# Fitting a nanobody to an aromatic helix and an acidic strand

How can one binder cover exposed aromatic rings while accommodating the charges and backbone groups beside them? That is the problem posed by a site on a polymerase beta nucleotidyltransferase domain-containing protein from Methanosarcinales. All structures and binding effects described here are computed, not measured.

Target: MISKNDKLLILKYAKKYKLTRVILFGSSSERTDANDIDIGVIGLAPESFFDFCWELYRDLSKPLDVIDLSKDCLFNKLVKRDGVVLYG

Starting nanobody: QVQLQESGGGLVQAGGSLRLSCAASEHTLIRLLSGWFRQAPGKEREFVAAIMWSRGSTYYADSVKGRFTISRDNAKRTQYLQMSSLKPEDTAVYYCAAFYRRYDPDYPNPEKYWGQGTQVTVSS

Predicted structure:
């Protein structure tokens, strides 16, 4: 689970960068003692990737890990199936 | 003060290959994100590629997709840009960039760093 403030920050930047979907996955979706915040994103323009990550790394309470869910692979299918939708 | 140093640039003929590397001056930092940008004369700096250190997830600009590969070596704490099928349009100064943090679970404090740049020139 992630804090309400961290969730609001993720929603803020998902809107700013016009993302289609954000999915929380990994241990942060299930446990409060997770070391990282793991999100999958759909719709993030490649040229915006660094700025998106920087703003979240700066503001979140825990380190961010981002994956691009637009690629069609088994791991991404599992994240889409089992993750917690935060946005979209 | 952390400094990023690029290496591997140079002059190459069209269709050729180069491998750029980027290393940080300090080894005690937690690596979060590494990437490459490039700037041709008279143009804005543009994104080329990025890699997340945790899972190795990669991102590429459309103009280099399929020709460039970004990778990392966790043991050497170095990231690489393998450039293949080079075109004269790839001529630019290439800058590595990185987000690092110091370990502090109560006060994460990421820092953004840029390298000084390395020239890549692709002759026709």
């Amino acid at each position: 689970m992630i804090s309400k403030n961290d969730k609001l920050l993720i929603l803020k930047y998902a809107k700013k960068y016009k993302l289609t979907r954000v999915i929380l996955f990994g241990s942060s979706s299930e446990r409060t003692d997770a070391n990282d915040i793991d999100i999958g994103v759909i719709g993030l323009a490649p040229e915006s990737f660094f700025d998106f990550c920087w703003e979240l790394y700066r503001d979140l309470s825990k380190p961010l890990d981002v994956i691009d869910l637009s690629k069609d692979c088994l791991f991404n299918k599992l994240v889409k199936r089992d993750g917690v939708v935060l946005y979209g | 003060q952390v400094q990023l140093q690029e290496s591997g640039g140079g002059l190459v003929q069209a269709g050729g290959s180069l491998r750029l590397s980027c290393a940080a001056s300090e080894h005690t930092l937690i690596r979060l994100l590494s990437g490459w940008f490039r700037q041709a004369p008279g143009k804005e700096r543009e994104f080329v590629a990025a890699i997340m250190w945790s899972r190795g997830s990669t991102y590429y600009a459309d103009s280099v997709k399929g020709r460039f590969t970004i990778s990392r070596d966790n043991a050497k704490r170095t990231q690489y840009l393998q450039m293949s099928s080079l075109k004269p349009e790839d001529t630019a100064v290439y800058y590595c960039a990185a987000f690092y943090r110091r370990y502090d679970p109560d006060y994460p404090n990421p820092e953004k760093y840029w390298g000084q740049g390395t020239q890549v020139t692709v002759s026709s």

Numbering is sequential along each chain, without an antibody scheme, and residues belong to the binder unless assigned to the target. The target's helix presents Phe49, Phe50, Cys53, Trp54 and Tyr57, while its strand runs through Asp65, Val66, Ile67 and Asp68. Each candidate mutates the template, the best design so far.

## The strand and the aromatic helix

The first candidate combines Met52Asp and Glu111Phe. Met52, in CDR2, rests against target Phe49, Asp65 and Val66, while Glu111, in CDR3, grazes target Trp54. Predicted binding is weaker. Asp52 loses the packing and sits near target Asp65, suggesting repulsion, and Phe111 gains nothing.

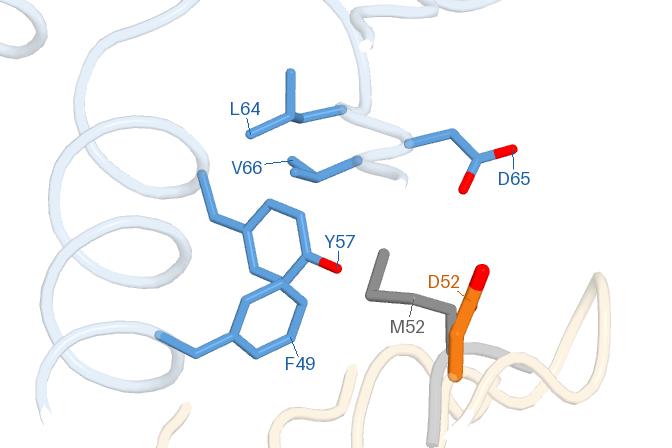
Met52Asp is shown near target Phe49, Asp65 and Val66, with the old side chain gray, the new orange and the target blue. The close-ups each come from a single predicted structure, whose polar contacts are dashed; the text counts only contacts that most of the models share.

Phe99Ile and Lys112Leu both alter CDR3, where Phe99 covers target Phe50, Cys53, Trp54 and Tyr57, and Lys112 meets target Trp54. The modelled interface improves, and this becomes the template. Ile99 keeps the three aromatic partners, while Leu112 reaches target Phe50 as well as Trp54. Two aliphatic side chains probably fit these rings better, though neither can take sole credit.

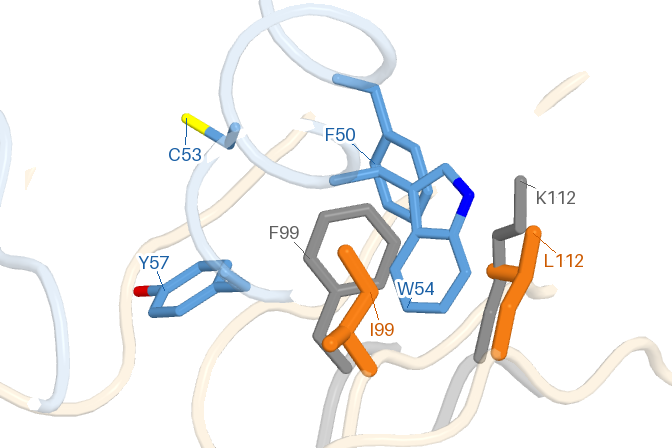
Phe99Ile and Lys112Leu face target Phe50, Cys53, Trp54 and Tyr57.

Ser34Ala changes a CDR1 residue that skims target Phe50, and Ser54Val replaces a CDR2 hydrogen bond partner of target Asp65. Predicted binding is essentially unchanged, so the template stays. Val54 has no lasting contact; its lost bond may be dispensable, or offset by packing gained elsewhere.

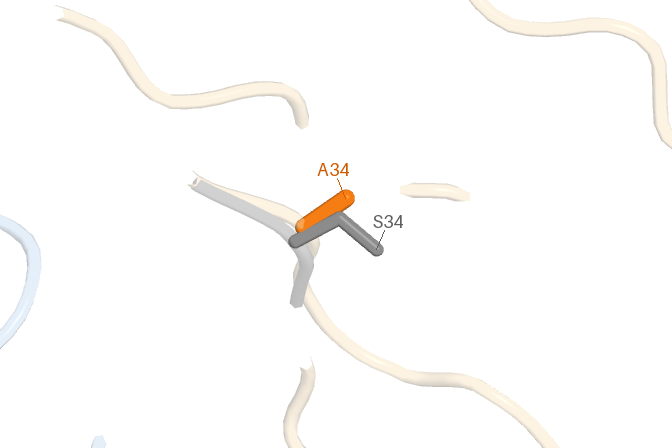
Ser34Ala appears with no target residue close enough to draw.

Ser54Asp replaces that same bonding serine, while Ile99Arg replaces the contact with target Phe50, Trp54 and Tyr57. The calculation strongly disfavors the pair. No reliable pose emerges, so contacts cannot be read, but burying a charge among those rings is plausibly costly.

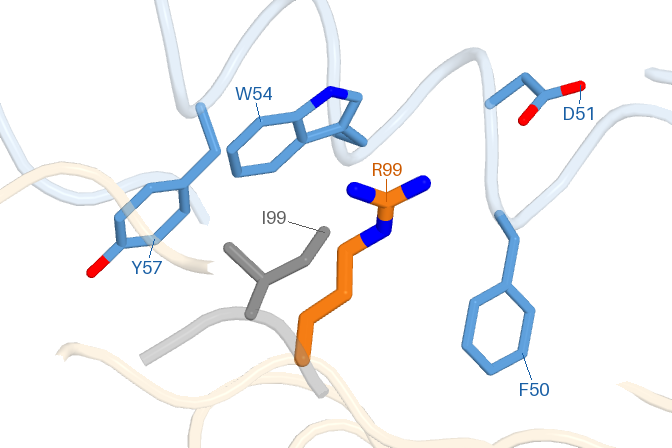
Ile99Arg is drawn with target Phe50, Asp51, Trp54 and Tyr57.

Next come Leu33Met and Arg101Lys. Leu33, in CDR1, lies against target Phe49, Phe50 and Cys53, and Arg101 just reaches target Pro63. The modelled interface is about as good, and neither mutation is kept. Met33 adds target Tyr57, but Pro110 loses it, perhaps merely redistributing the packing.

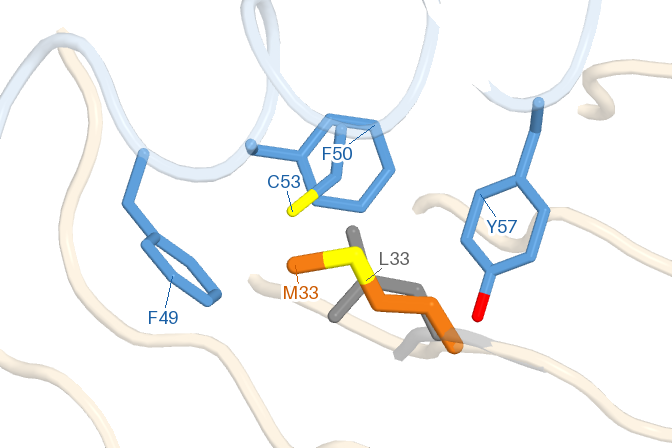
Leu33Met sits beside target Phe49, Phe50, Cys53 and Tyr57.

Tyr59Pro accompanies Leu112Ala. Tyr59, in CDR2, contacts target Phe49 and Asp68 and hydrogen bonds to the target backbone at Val66 and Asp68; Leu112 spans target Phe50 and Trp54. The combination is expected to hurt. Pro59 meets target Pro46 and Phe49 but makes neither bond, and Ala112 falls short of target Phe50. Either loss could matter.

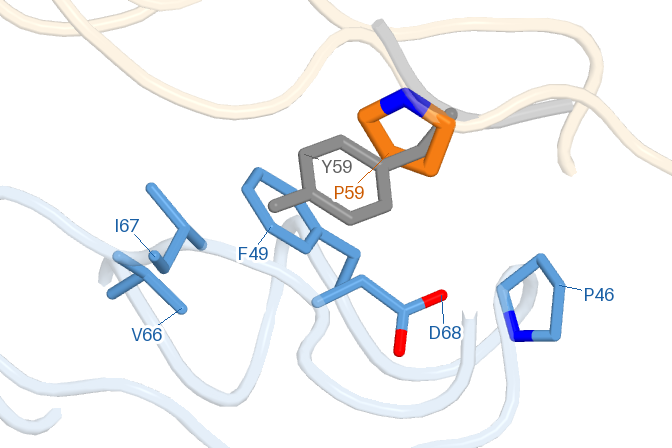
Tyr59Pro is shown with target Pro46, Phe49, Val66 and Asp68.

## The target backbone and the helix face

Met52Gln is paired with Asn109Lys. In this template Met52 touches target Phe49, Tyr57, Asp65 and Val66, while Asn109, in CDR3, has no stable partner. Predicted binding is stronger, and both mutations enter the template. Gln52 keeps target Phe49 and hydrogen bonds to the backbone of target Val66. Lys109 bonds to the backbone of target Arg58 and Leu60. A helix end exposes carbonyl oxygens that suit lysine's positive charge, so both new interactions plausibly contribute.

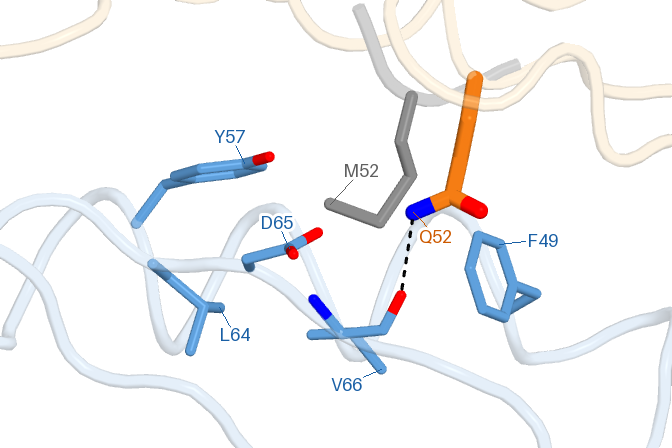
Met52Gln lies near target Phe49, Asp65 and Val66.

Ser34Arg enlarges a residue at the fringe of target Phe50, and Ile99Val shortens one touching target Phe50, Trp54 and Tyr57. The modelled interface deteriorates. Val99 retains only target Trp54 and Arg34 remains marginal, suggesting uncompensated loss of coverage.

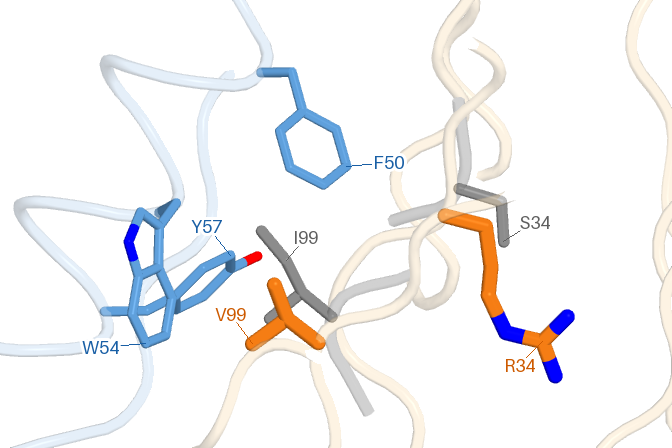
Ile99Val and Ser34Arg appear with target Phe50, Trp54 and Tyr57.

Ser34Trp and Leu112Phe put rings at that fringe position and at the contact with target Phe50 and Trp54. Predicted binding is much weaker. Both positions keep their partners, so their contacts do not explain the drop, although crowding is possible.

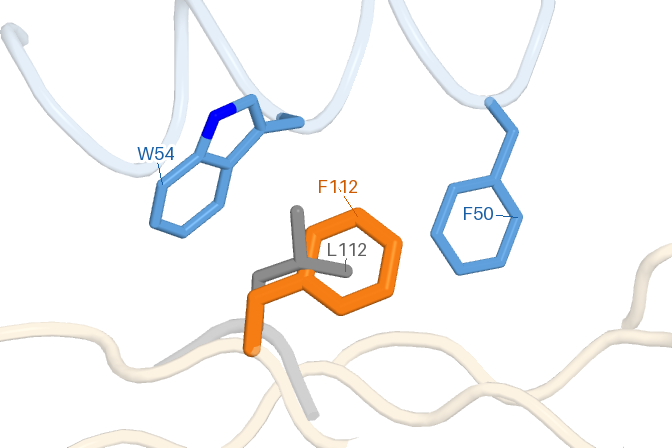
Leu112Phe faces target Phe50 and Trp54.

## Around target Phe49 and Asp68

Leu32Glu changes a CDR1 contact with target Tyr57, and Tyr59Arg removes the ring lying against target Phe49 and Asp68. This candidate is strongly disfavored by the calculation. Glu32 still meets target Tyr57, while Arg59 keeps only target Phe49. Both place charges against nonpolar surface, probably at a cost in hydration.

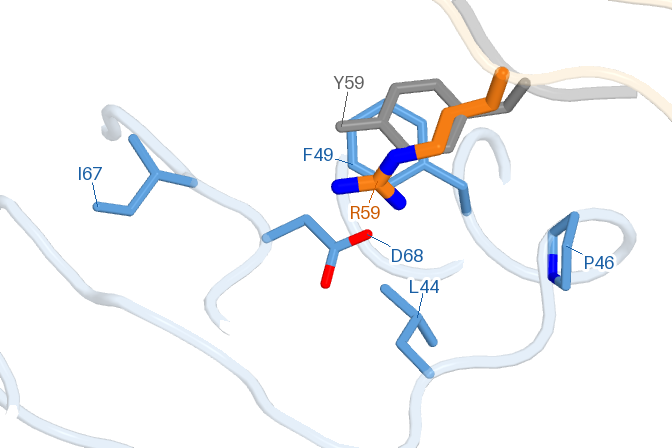
Tyr59Arg is drawn with target Pro46, Phe49 and Asp68.

Tyr59Lys replaces the same ring, and Ile99Leu moves a branch in the side chain covering target Phe50, Trp54 and Tyr57. The modelled interface deteriorates sharply. Lys59 forms a salt bridge with target Asp68, but Leu99 loses target Phe50. The ion pair apparently cannot repay the disturbed packing.

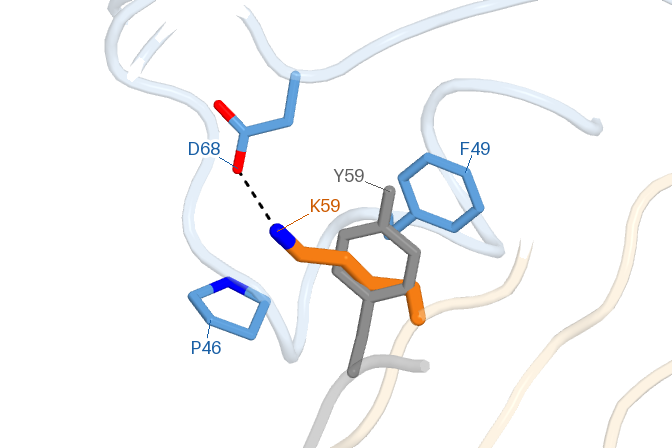
Tyr59Lys sits among target Pro46, Phe49 and Asp68.

## Around target Phe50

Ala98Gly trims a residue that brushes target Phe50, while Leu112Glu replaces the leucine across target Phe50 and Trp54. Together they are expected to hurt considerably. Glu112 loses target Phe50 and approaches target Asp51, likely trading hydrophobic contact for repulsion. Glycine may also loosen CDR3.

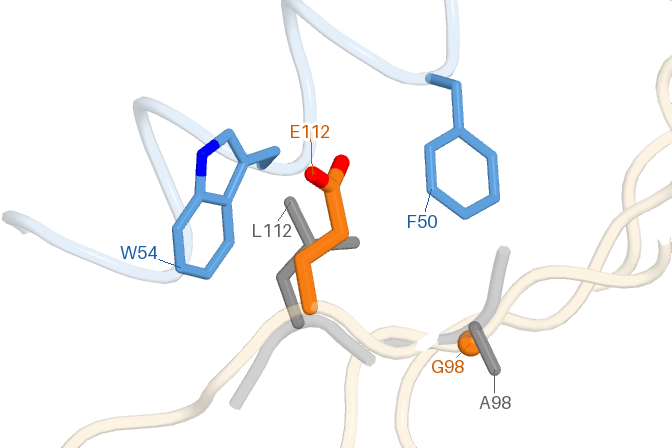
Leu112Glu and Ala98Gly appear beside target Phe50 and Trp54.

Leu33Ile reshapes the contact with target Phe49, Phe50 and Cys53, and Ala97Tyr enlarges a small CDR3 residue against target Phe50. Predicted binding is far weaker. Ile33 exchanges target Phe50 for Tyr57, Tyr97 stays on target Phe50, and the binder shifts, perhaps because tyrosine lacks room.

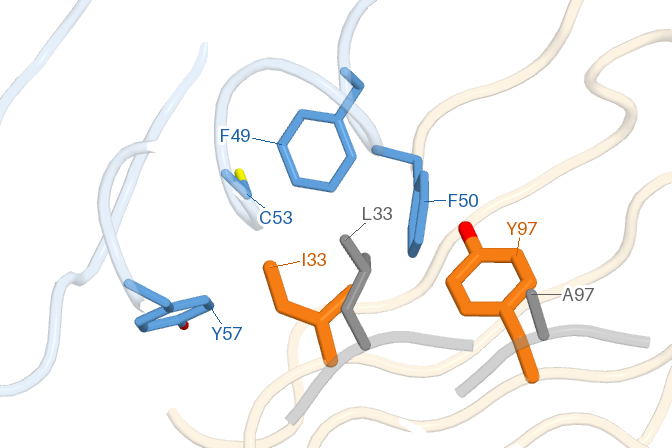
Leu33Ile and Ala97Tyr are shown with target Phe49, Phe50, Cys53 and Tyr57.

Gly35Arg adds a side chain where CDR1 scarcely meets target Phe50, and Leu112Ile alters the contact with target Phe50 and Trp54. The calculation heavily disfavors this candidate. Ile112 keeps both partners, but Arg35 presses against target Phe50, the binder moves, and Phe37, Phe47 and Ala97 all lose that ring. Arginine probably obstructs the pocket that receives it.

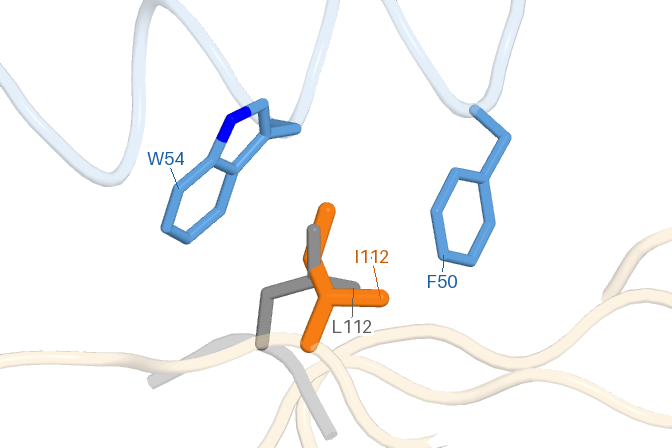
Leu112Ile lies next to target Phe50 and Trp54.

## The helix end and the neighboring strand

Ser34Thr modifies the residue skimming target Phe50, and Pro110Val replaces a CDR3 contact with target Tyr57. The modelled interface deteriorates. Val110 adds target Trp54, yet Lys109 loses its bond to target Arg58. Proline's rigidity may help position its neighbor.

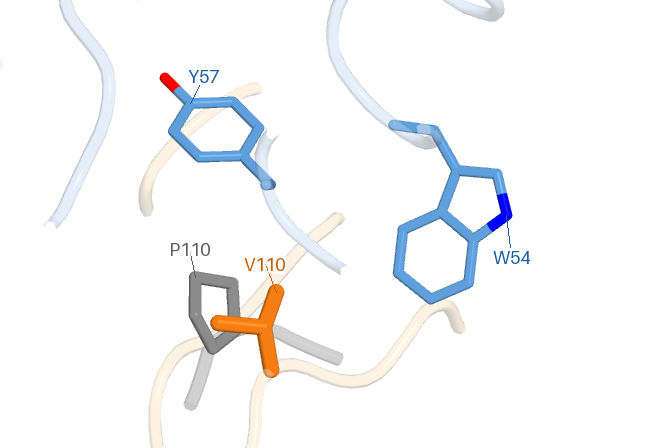
Pro110Val faces target Trp54 and Tyr57.

Lys109Leu removes the amine bonded to the backbone of target Arg58 and Leu60, while Glu111Asp shortens a residue grazing target Trp54. Predicted binding weakens. Leu109 finds no steady partner and Asp111 remains peripheral, pointing to the lost hydrogen bonds.

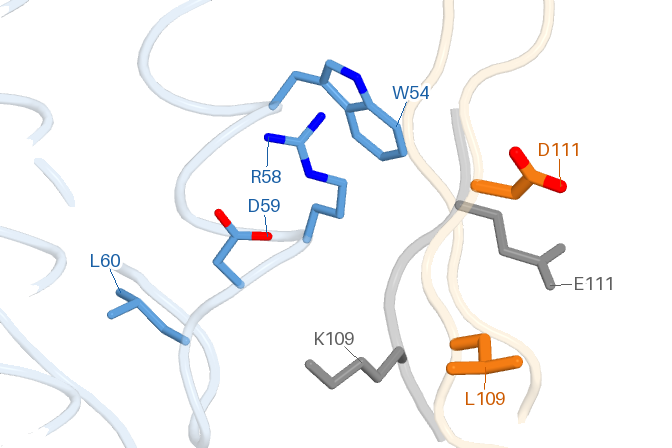
Lys109Leu and Glu111Asp appear with target Trp54, Arg58 and Leu60.

Ser54Asp returns alongside Arg55Lys. Ser54 now has no persistent contact, while Arg55 forms a salt bridge with target Asp65 and rests on target Ile67. The pair is favored by the calculation and joins the template. Lys55 preserves both interactions, and Asp54 sits near the like charge of target Asp65, so the contacts do not explain the gain. Tolerance of Asp54 here does suggest that Arg99 was the earlier liability.

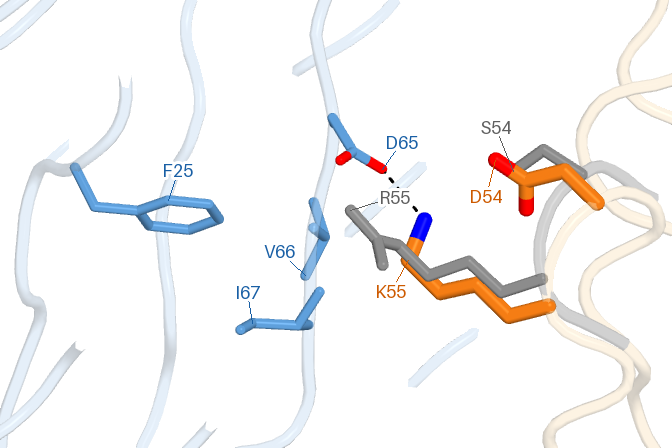
Arg55Lys and Ser54Asp are drawn near target Asp65, Val66 and Ile67.

Ile99Gly removes the side chain on target Phe50, Trp54 and Tyr57, and Lys109Trp replaces the donor to target Arg58 and Leu60. Predicted binding is much weaker. Gly99 only brushes target Trp54, Trp109 makes no lasting contact, and the binder shifts, consistent with losing two anchors.

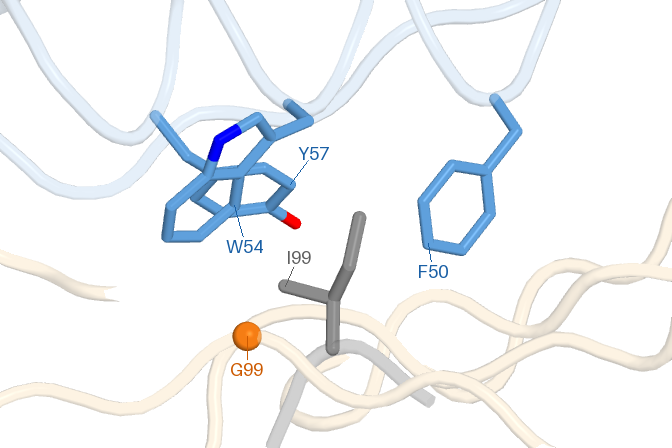
Ile99Gly is shown with target Phe50, Trp54 and Tyr57.

Leu33Ile is now paired with Glu111Tyr, changing the contact with target Phe49, Phe50 and Cys53 and the glancing one with target Trp54. Predicted binding holds about level, and the template stays. Ile33 keeps its partners and adds target Tyr57, while Tyr111 remains marginal. This suggests that Ala97Tyr drove the earlier drop involving Leu33Ile.

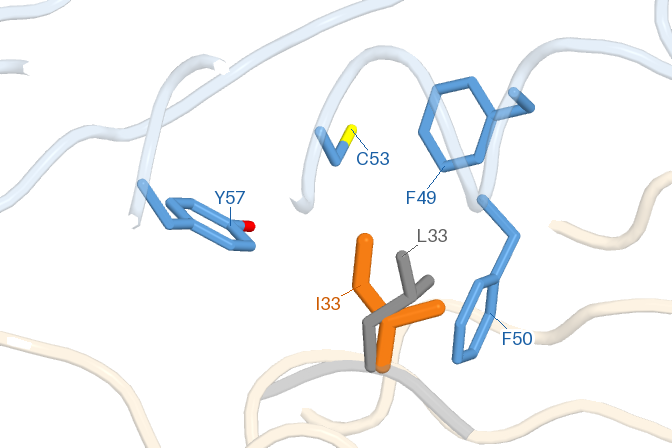
Leu33Ile sits beside target Phe49, Phe50, Cys53 and Tyr57.

## The whole interface

The best design carries Met52Gln, Ser54Asp, Arg55Lys, Phe99Ile, Asn109Lys and Lys112Leu. Its interface is modelled with confidence, and its predicted binding is far stronger than the starting nanobody's.

Final sequence: QVQLQESGGGLVQAGGSLRLSCAASEHTLIRLLSGWFRQAPGKEREFVAAIQWDKGSTYYADSVKGRFTISRDNAKRTQYLQMSSLKPEDTAVYYCAAIYRRYDPDYPKPELYWGQGTQVTVSS

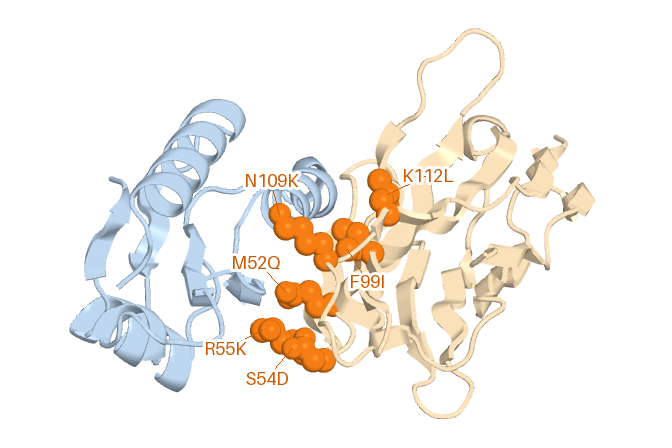
The final complex shows the target in pale blue, the binder in pale orange and the mutated side chains as orange spheres.

The predictions favor a closely fitted hydrophobic surface over the target's helix: Ile99 and Leu112 across its rings, a medium nonpolar residue at 33, and Leu32 and Pro110 against target Tyr57. Small residues at 35 and 97 appear to leave room for target Phe50 beside Phe37. Around this core, they favor Tyr59 against target Phe49, backbone hydrogen bonds from Gln52 and Lys109, and a positive residue at 55 facing target Asp65.

Because the mutations came in pairs, these preferences remain inferences. The calculations argue against charges on the aromatic face, shrinking or reshaping Ile99 and Leu112, replacing Tyr59, and adding bulk around target Phe50.